Variants of a minibinder against L-dopachrome isomerase

The target is L-dopachrome isomerase from Agaricomycetes.

Target sequence: MPALVITTNVKVPDIRVFIVEFSKFAAETLSKPEQYISVSYNYDENLSFHGTFDPAFLMVITSLNNINPEANEKYSKAFFGHFKERLGVPGERGYITFYDPGLAYLGHKATTFQTLFGS

Starting minibinder sequence: SSRDRPFFEFLDEALRAAERAEREYHRLARRIGPAAAARAGEVAAVLRWLPELRALLAEYRAVRRRDGGAPELSPEARRLVRRIKQVHLNYV

Predicted structure:
């Protein structure tokens, strides 16, 4: 299920090419099959970060059952490294939110994961 | 049990997709080697998850055969369902 929503003031030549590669990287990093990965790339030239418009990003990761302090350290290292390499954003110019909503608070197939799992 | 049928239907969809991904990995690994294929990322979770799930399902089926398919799950069968749900939760 992992959903990754990116907002950045960095423009890439082809957003779909970036997303295809990022989706595979995210699947590996989060240890989830790509069939459940969703990625949104939101280019916003007006994104400010720490009061400037230099390259920056914000990302929200919503994922079930793999969000915890120890894992999040590994995810942060991997994603910041990827954004530095692919977008040129230095590590001090981004934030990642790691969010596990719980089964009852995530909708899918016109129901919730709580219902799908019979919890 | 019939109350777990919606979960097993949901799981079966994921199983079929995971088995396709496993076949694609093995096809790729024969062509470019297992190390390069494993770095593809999209299959690593599948290769970790699928063997454990298959083993649990095989054990569950064996318990259900011993229980004669009784409508009420034995404590052993109930524990296996909980474990199968936990493994699948790590996958979704």
């Amino acid at each position: 299920m992992p959903a990754l929503v990116i907002t950045t003031n960095v423009k890439v030549p082809d957003i779909r090419v970036f997303i295809v590669e990022f989706s595979k990287f995210a699947a590996e990093t989060l240890s989830k099959p790509e069939q459940y990965i969703s990625v949104s790339y939101n280019y916003d030239e007006n994104l400010s970060f720490h009061g400037t418009f230099d390259p920056a990003f914000l990302m929200v990761i919503t994922s079930l059952n793999n969000i915890n302090p120890e894992a999040n350290e590994k995810y942060s290292k991997a994603f910041f490294g990827h954004f530095k390499e692919r977008l040129g954003v230095p590590g001090e110019r981004g934030y990642i939110t790691f969010y596990d909503p719980g089964l009852a608070y995530l909708g899918h197939k016109a129901t919730t994961f709580q219902t799908l799992f019979g919890s | 049990s019939s109350r777990d049928r919606p979960f097993f239907e949901f799981l079966d969809e994921a199983l079929r997709a995971a088995e396709r991904a496993e076949r694609e990995y093995h096809r790729l690994a024969r062509r470019i080697g297992p190390a390069a294929a494993a770095r593809a990322g999209e299959v690593a979770a599948v290769l970790r998850w699928l063997p454990e799930l298959r083993a649990l399902l095989a054990e569950y089926r064996a318990v259900r055969r011993r229980d004669g398919g009784a409508p009420e799950l034995s404590p052993e069968a109930r524990r296996l369902v909980r474990r199968i749900k936990q493994v699948h939760l790590n996958y979704v």

All structures and effects on binding described here are computed predictions, not measurements.

1. G41L, in helix 2 of the binder, is predicted to bind more tightly than the starting design and becomes the incumbent. The glycine only grazes target K24, A27 and E28, and the leucine only grazes target E34. Binder E42 now lies near target E28 instead of E34, exchanging one acidic neighbour for another, and binder L89 loses contact with target L64. These contacts do not explain the gain.

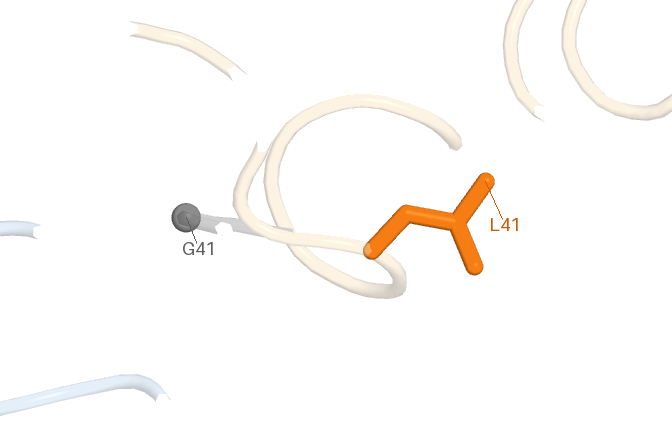
G41L, with the old binder laid onto the new pose, the old side chain gray and the new one orange; target residues, blue in close-ups, are too distant to be drawn here. Each close-up shows one of several predicted models, with close polar atoms joined by dashes; the text goes by what most predictions agree on, which may be fewer bonds.

2. The double mutant A18M/E42Q is inferior to the incumbent by the score and is set aside. In helix 1, A18 brushes target Q35, whereas methionine finds no lasting partner. In the loop before helix 3, Q42 stays against target K24 and replaces a like-charge approach to target E28 with a hydrogen bond to its backbone. Binder R39 gains a salt bridge to target E28, and binder L89 regains target L64. These apparently favorable changes leave the decline unexplained, and neither swap can be singled out.

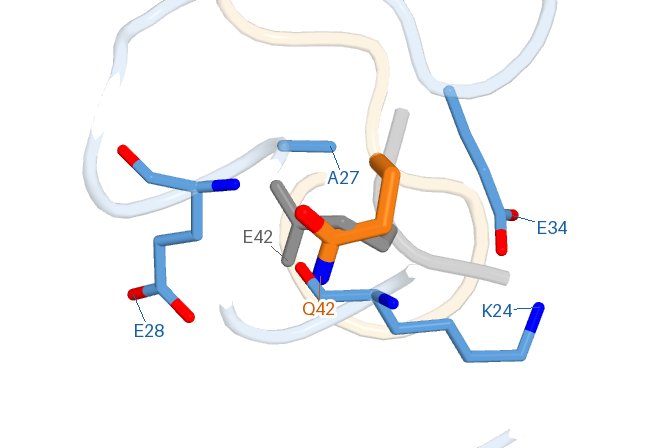
The E42Q swap beside target K24, A27, E28 and E34.

3. A45T, in helix 3, is predicted to be deleterious, so alanine stays. The alanine methyl group rests against K32 and P33 in a target loop; threonine keeps both contacts and adds target S31. A branched, partly polar side chain may fit this close approach less well, even though it touches more of the loop.

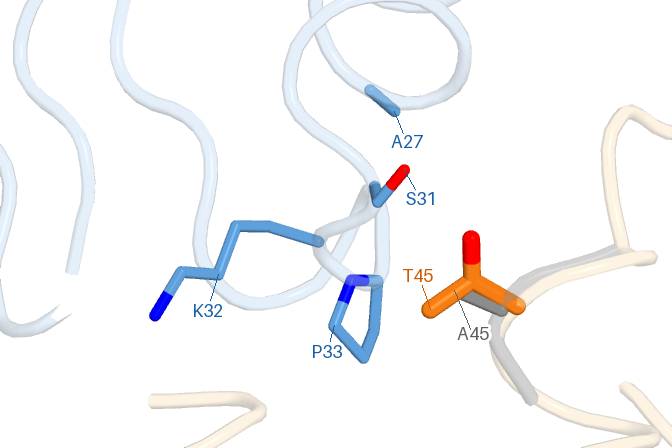
A45T with target A27, S31, K32 and P33.

4. With A18H, the binder is predicted to bind far more weakly, and the swap is dropped. Where alanine only skims target Q35, histidine lies against target P33, Q35 and Y36. Binder Y91 meanwhile loses its packing with target Y36, which gains a hydrogen bond to binder H88. The added ring plausibly competes for a surface that Y91 already covers.

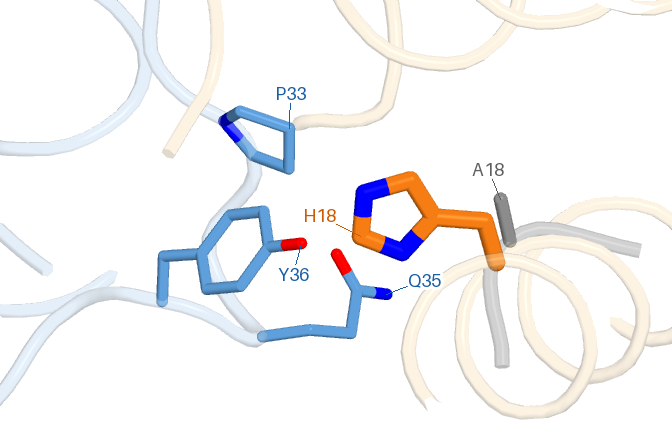
A18H next to target P33, Q35 and Y36.

5. V46E/L89P is far inferior by the score and is not kept. In the incumbent, V46 in helix 3 lightly touches target P33, while L89 in helix 4 contacts target N65 and F117 and hydrogen-bonds through its backbone to target K32. The mutant cannot be placed reliably on the target. Proline may distort helix 4, and glutamate may be poorly suited to a nonpolar neighbour, but their effects are not separated.

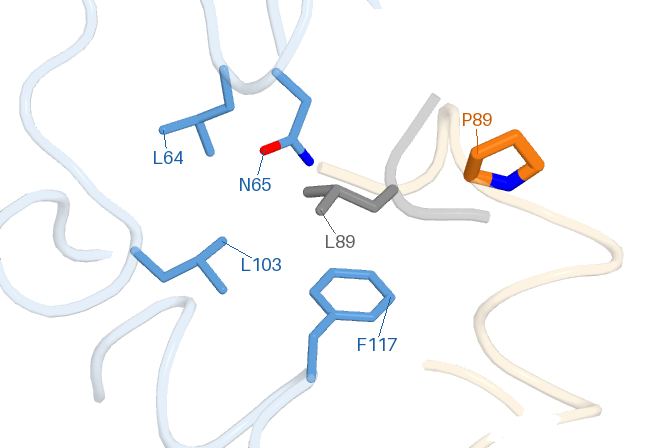
L89P shown with target L64, N65, L103 and F117.

6. L41R is predicted to be strongly deleterious, and leucine is retained. The leucine has only a marginal contact with target E34, and arginine holds no consistent contact at all. Elsewhere, binder A45 leaves target K32 and P33, binder L89 loses its backbone hydrogen bond to target K32, and binder R39 nears the like-charged target K24. New contacts from binder V46 to target P33 and binder K85 to target G118 evidently do not compensate. Position 41 may act indirectly, through how the binder sits.

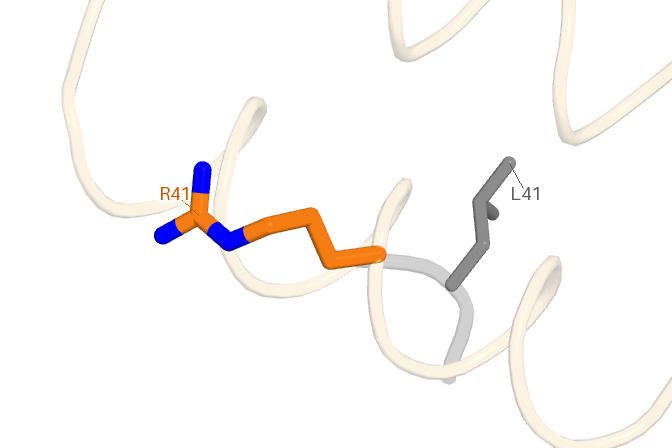
L41R, with the old binder laid onto the new pose and no target residue near enough to draw.

7. The helix 4 mutant H88L is predicted to bind more weakly and does not replace the incumbent. Both histidine and leucine lie against target F117, but in the mutant binder V92 loses its own contact with that ring. Greater hydrophobicity alone does not seem to help here.

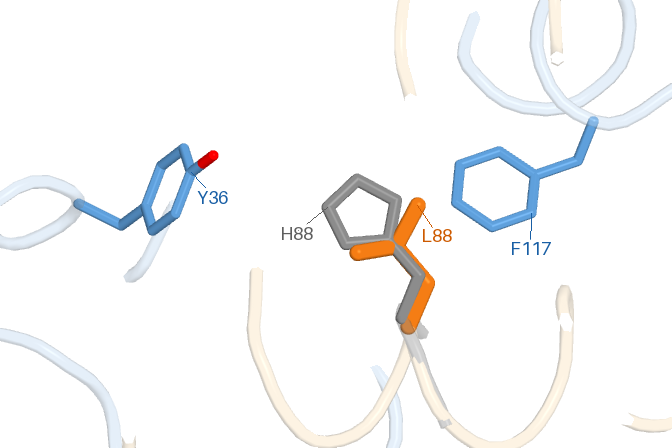
H88L near target Y36 and F117.

8. H88Q is also inferior by the score, so histidine remains. Glutamine preserves the contact with target F117, and no other contact changes to account for the result. Since both a nonpolar and a polar replacement fall short, the flat histidine ring may be what suits this aromatic neighbour.

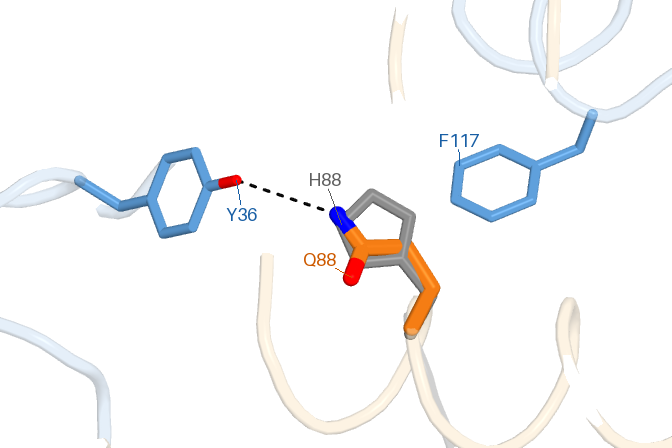
H88Q alongside target Y36 and F117.

9. For K85M/Y91F, both in helix 4, the predicted effect is strongly deleterious, and neither swap is carried forward. In the incumbent, K85 rests against target F117 and hydrogen-bonds to its backbone, while Y91 covers target P33 and Y36. No trustworthy binding arrangement emerges for the mutant. Each swap removes a polar tip, the lysine amine or the tyrosine hydroxyl, and either loss or both could be responsible.

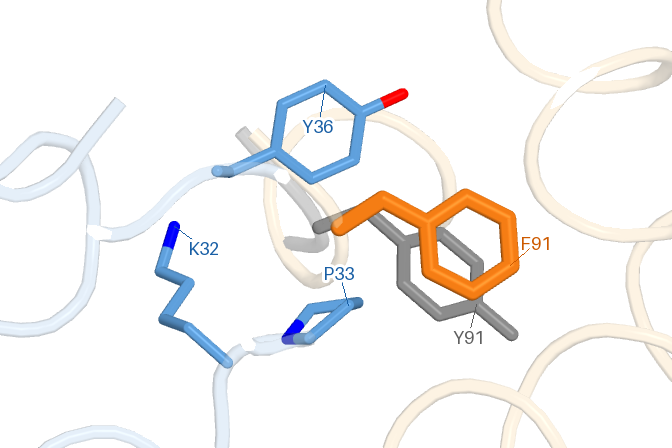
Y91F with target K32, P33 and Y36.

10. E42K/Y91V is predicted to bind much more weakly, leaving the incumbent in place. K42 keeps the contact with target K24 and turns the like-charge pairing with target E28 into a salt bridge. V91 still reaches target P33 but no longer Y36. Binder V46 also settles against target P33, and binder H88 hydrogen-bonds to target Y36. Loss of aromatic packing at position 91 may outweigh the salt bridge, although neither swap is tested alone.

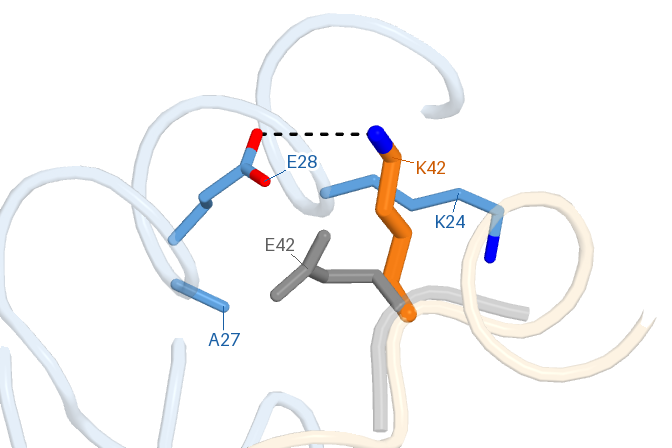
E42K beside target K24, A27 and E28.

11. E42A is predicted to be beneficial and joins G41L in the incumbent. Alanine maintains the contact with target K24 without holding a negative charge next to target E28, and binder Y91 gains a contact with target Q35. Relief of charge repulsion is a likely reason. Glutamine and lysine also remove the negative charge, but their accompanying swaps may mask any benefit.

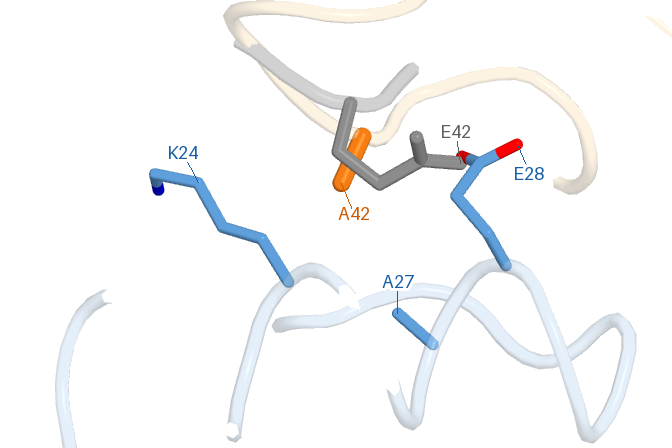
E42A with target K24, A27 and E28.

12. By the score, E13A/V92M is inferior to the incumbent, and it is discarded. Alanine removes the salt bridge from E13 in helix 1 to target K109. At the binder's C-terminus, methionine keeps valine's contacts with target Y36, F113 and F117 and adds packing against target M1, but loses the backbone hydrogen bond to target K32. Binder F10 also parts from target K109 and L116, and binder Y91 from target Q35. Both swapped positions lose a polar interaction, so either could contribute.

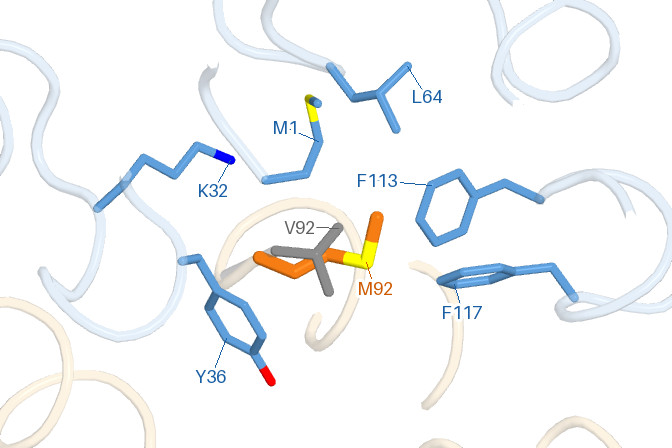
V92M among target M1, K32, Y36, L64, F113 and F117.

13. F7A, in helix 1, is predicted to bind more weakly, and phenylalanine is kept. Its ring lies against target F117, whereas alanine scarcely reaches target L116 and F117. Binder K85 gains a hydrogen bond to the backbone of target G118 but loses its packing with F117; binder Y91 loses target Q35, and binder V92 its hydrogen bond to target K32. The large side chain probably both covers F117 and steadies nearby contacts.

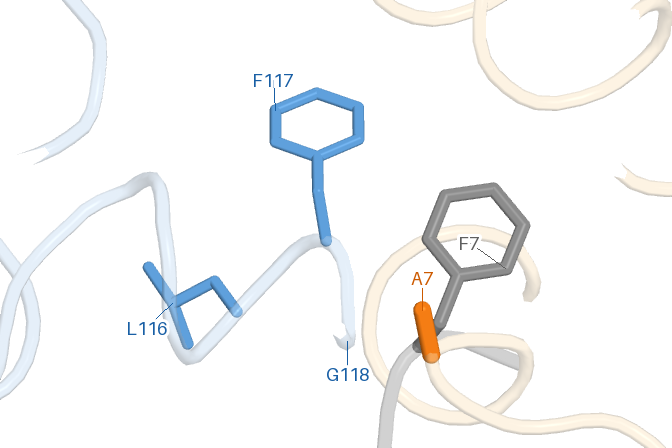
F7A near target L116, F117 and G118.

14. A14D/W49Y is superior by the score, and both swaps enter the incumbent. In helix 1, A14 simply rests against target Y36; aspartate keeps that contact and adds hydrogen bonds to target Q35 and Y36. In helix 3, W49 brushes target S31, while tyrosine has no stable partner. Binder F10 loses contact with target H108 and K109. A carboxylate is a good acceptor for amide and hydroxyl donors, making the new hydrogen bonds a plausible explanation, but a contribution from W49Y cannot be excluded.

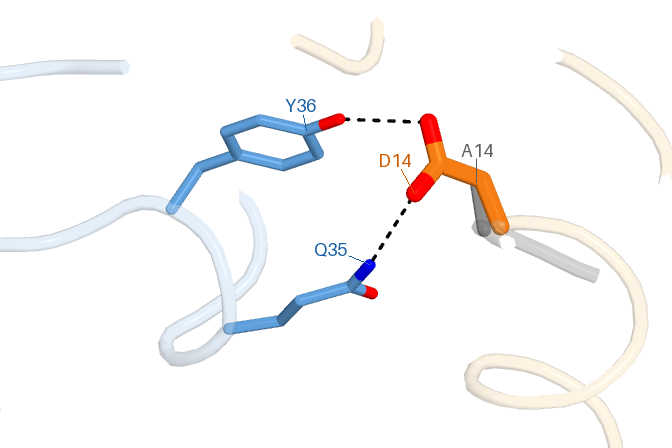
A14D beside target Q35 and Y36.

15. K85Y is predicted to be strongly deleterious, so lysine stays. Tyrosine still lies against target F117 but lacks the hydrogen bond to its backbone, and binder A42 loses a contact it has with target E28 in the incumbent. A flexible chain ending in an amine seems well suited to the backbone carbonyl at the end of this target helix. The result for K85M/Y91F is consistent with that reading.

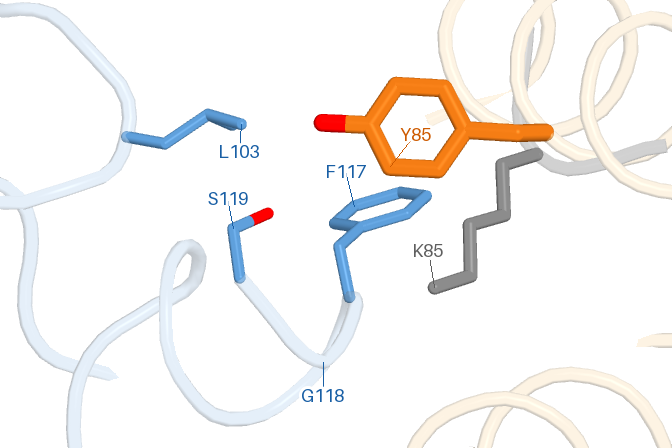
K85Y with target L103, F117, G118 and S119.

16. Q86R, in helix 4, is predicted to be about neutral, and the incumbent is unchanged. Glutamine makes only glancing contact with target N65, and arginine makes none that persists. This position appears to lie at the edge of the interface, where the added charge matters little.

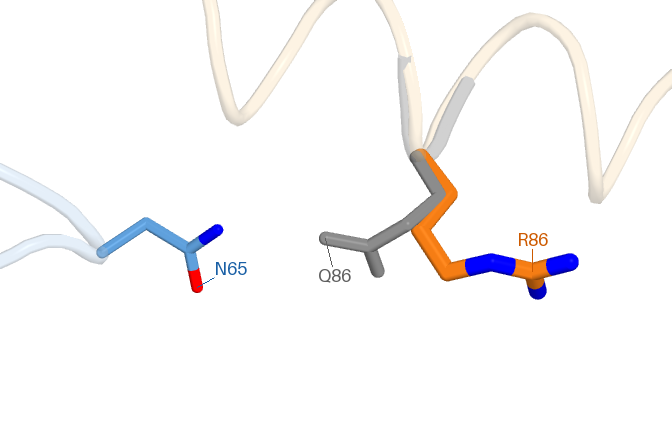
Q86R shown with target N65.

17. The mutant A42G/N90D is predicted to bind more weakly and is not adopted. Glycine gives up alanine's contacts with target K24 and E28 and only skims target P33 and E34. In helix 4, D90 preserves both the backbone hydrogen bond to target K32 and the hydrogen bond to target N65. Binder D14 loses its bond to target Q35. A looser loop without the alanine methyl group could explain the decline, as could the new charge at position 90.

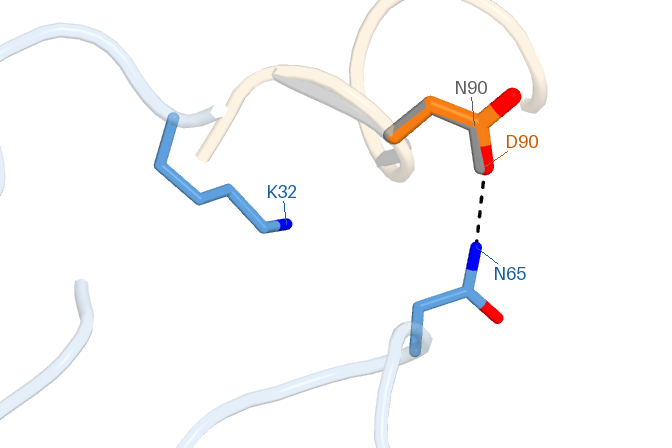
N90D next to target K32 and N65.

18. A42E is far inferior by the score, and alanine is retained. Glutamate still touches target K24, but packing against target E28 gives way to a close approach of like charges, and binder D14 again loses its hydrogen bond to target Q35. This single swap mirrors mutant 11 and supports the inference that a negative charge is unfavorable here.

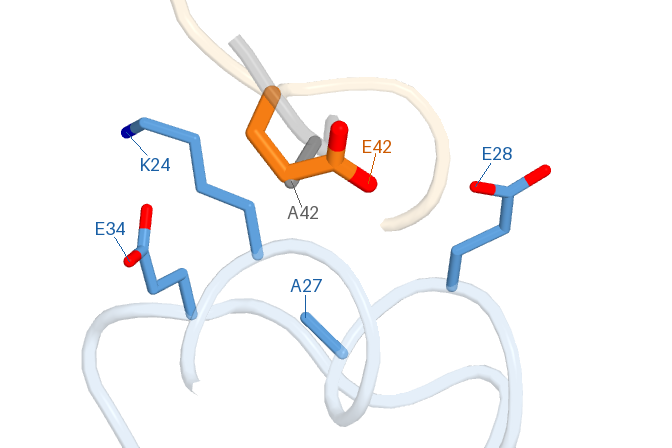
A42E with target K24, A27, E28 and E34.

The highest-ranked design in the series is A14D/G41L/E42A/W49Y. It is predicted to bind far more tightly than the starting design, and its interface is modelled with confidence.

Final minibinder sequence: SSRDRPFFEFLDEDLRAAERAEREYHRLARRIGPAAAARALAVAAVLRYLPELRALLAEYRAVRRRDGGAPELSPEARRLVRRIKQVHLNYV

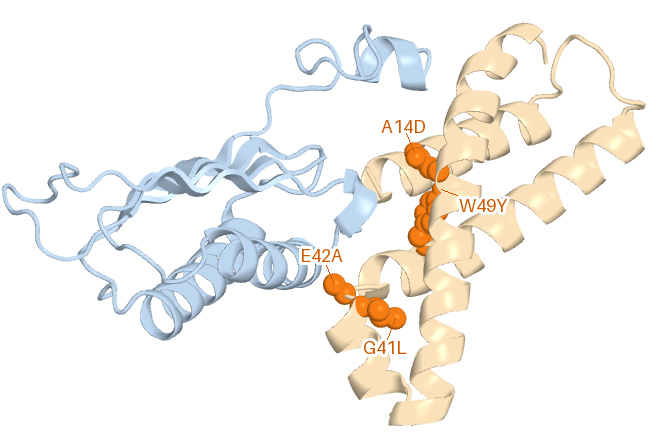
The whole final complex, with the target pale blue, the binder pale orange and the side chains that differ from the start as orange spheres.

The predictions favor a binder that surrounds target F117 with rings and nonpolar groups while hydrogen-bonding to the target segment from K32 to Y36. Binder F7, F10, K85, H88, L89 and V92 all contact F117. Single swaps support phenylalanine over alanine at position 7, histidine over leucine or glutamine at 88, and lysine over tyrosine at 85. The backbones of binder L89, N90 and V92 bond to target K32, binder Y91 covers target P33 and Y36, and binder E13 pairs with target K109. These are best preserved, although the swaps that probe them all come in pairs.

The favored design also places aspartate at binder position 14 against target Q35 and Y36, a choice tested only together with Y49. Alanine is preferred at binder position 42, facing target K24 and E28, and at 45, facing target K32 and P33; between them, the backbones of binder V43 and A44 hydrogen-bond to target E28. Leucine is preferred at binder position 41 despite making little direct contact.

In the binder, the predictions argue against a negative charge at 42, arginine at 41, threonine at 45 and added bulk at 18. With less certainty about the individual swap, they also disfavor proline at 89 and replacing the tyrosine at 91. New contacts are no guarantee of tighter predicted binding, especially when existing ones around target K32, Y36 or F117 are lost in exchange.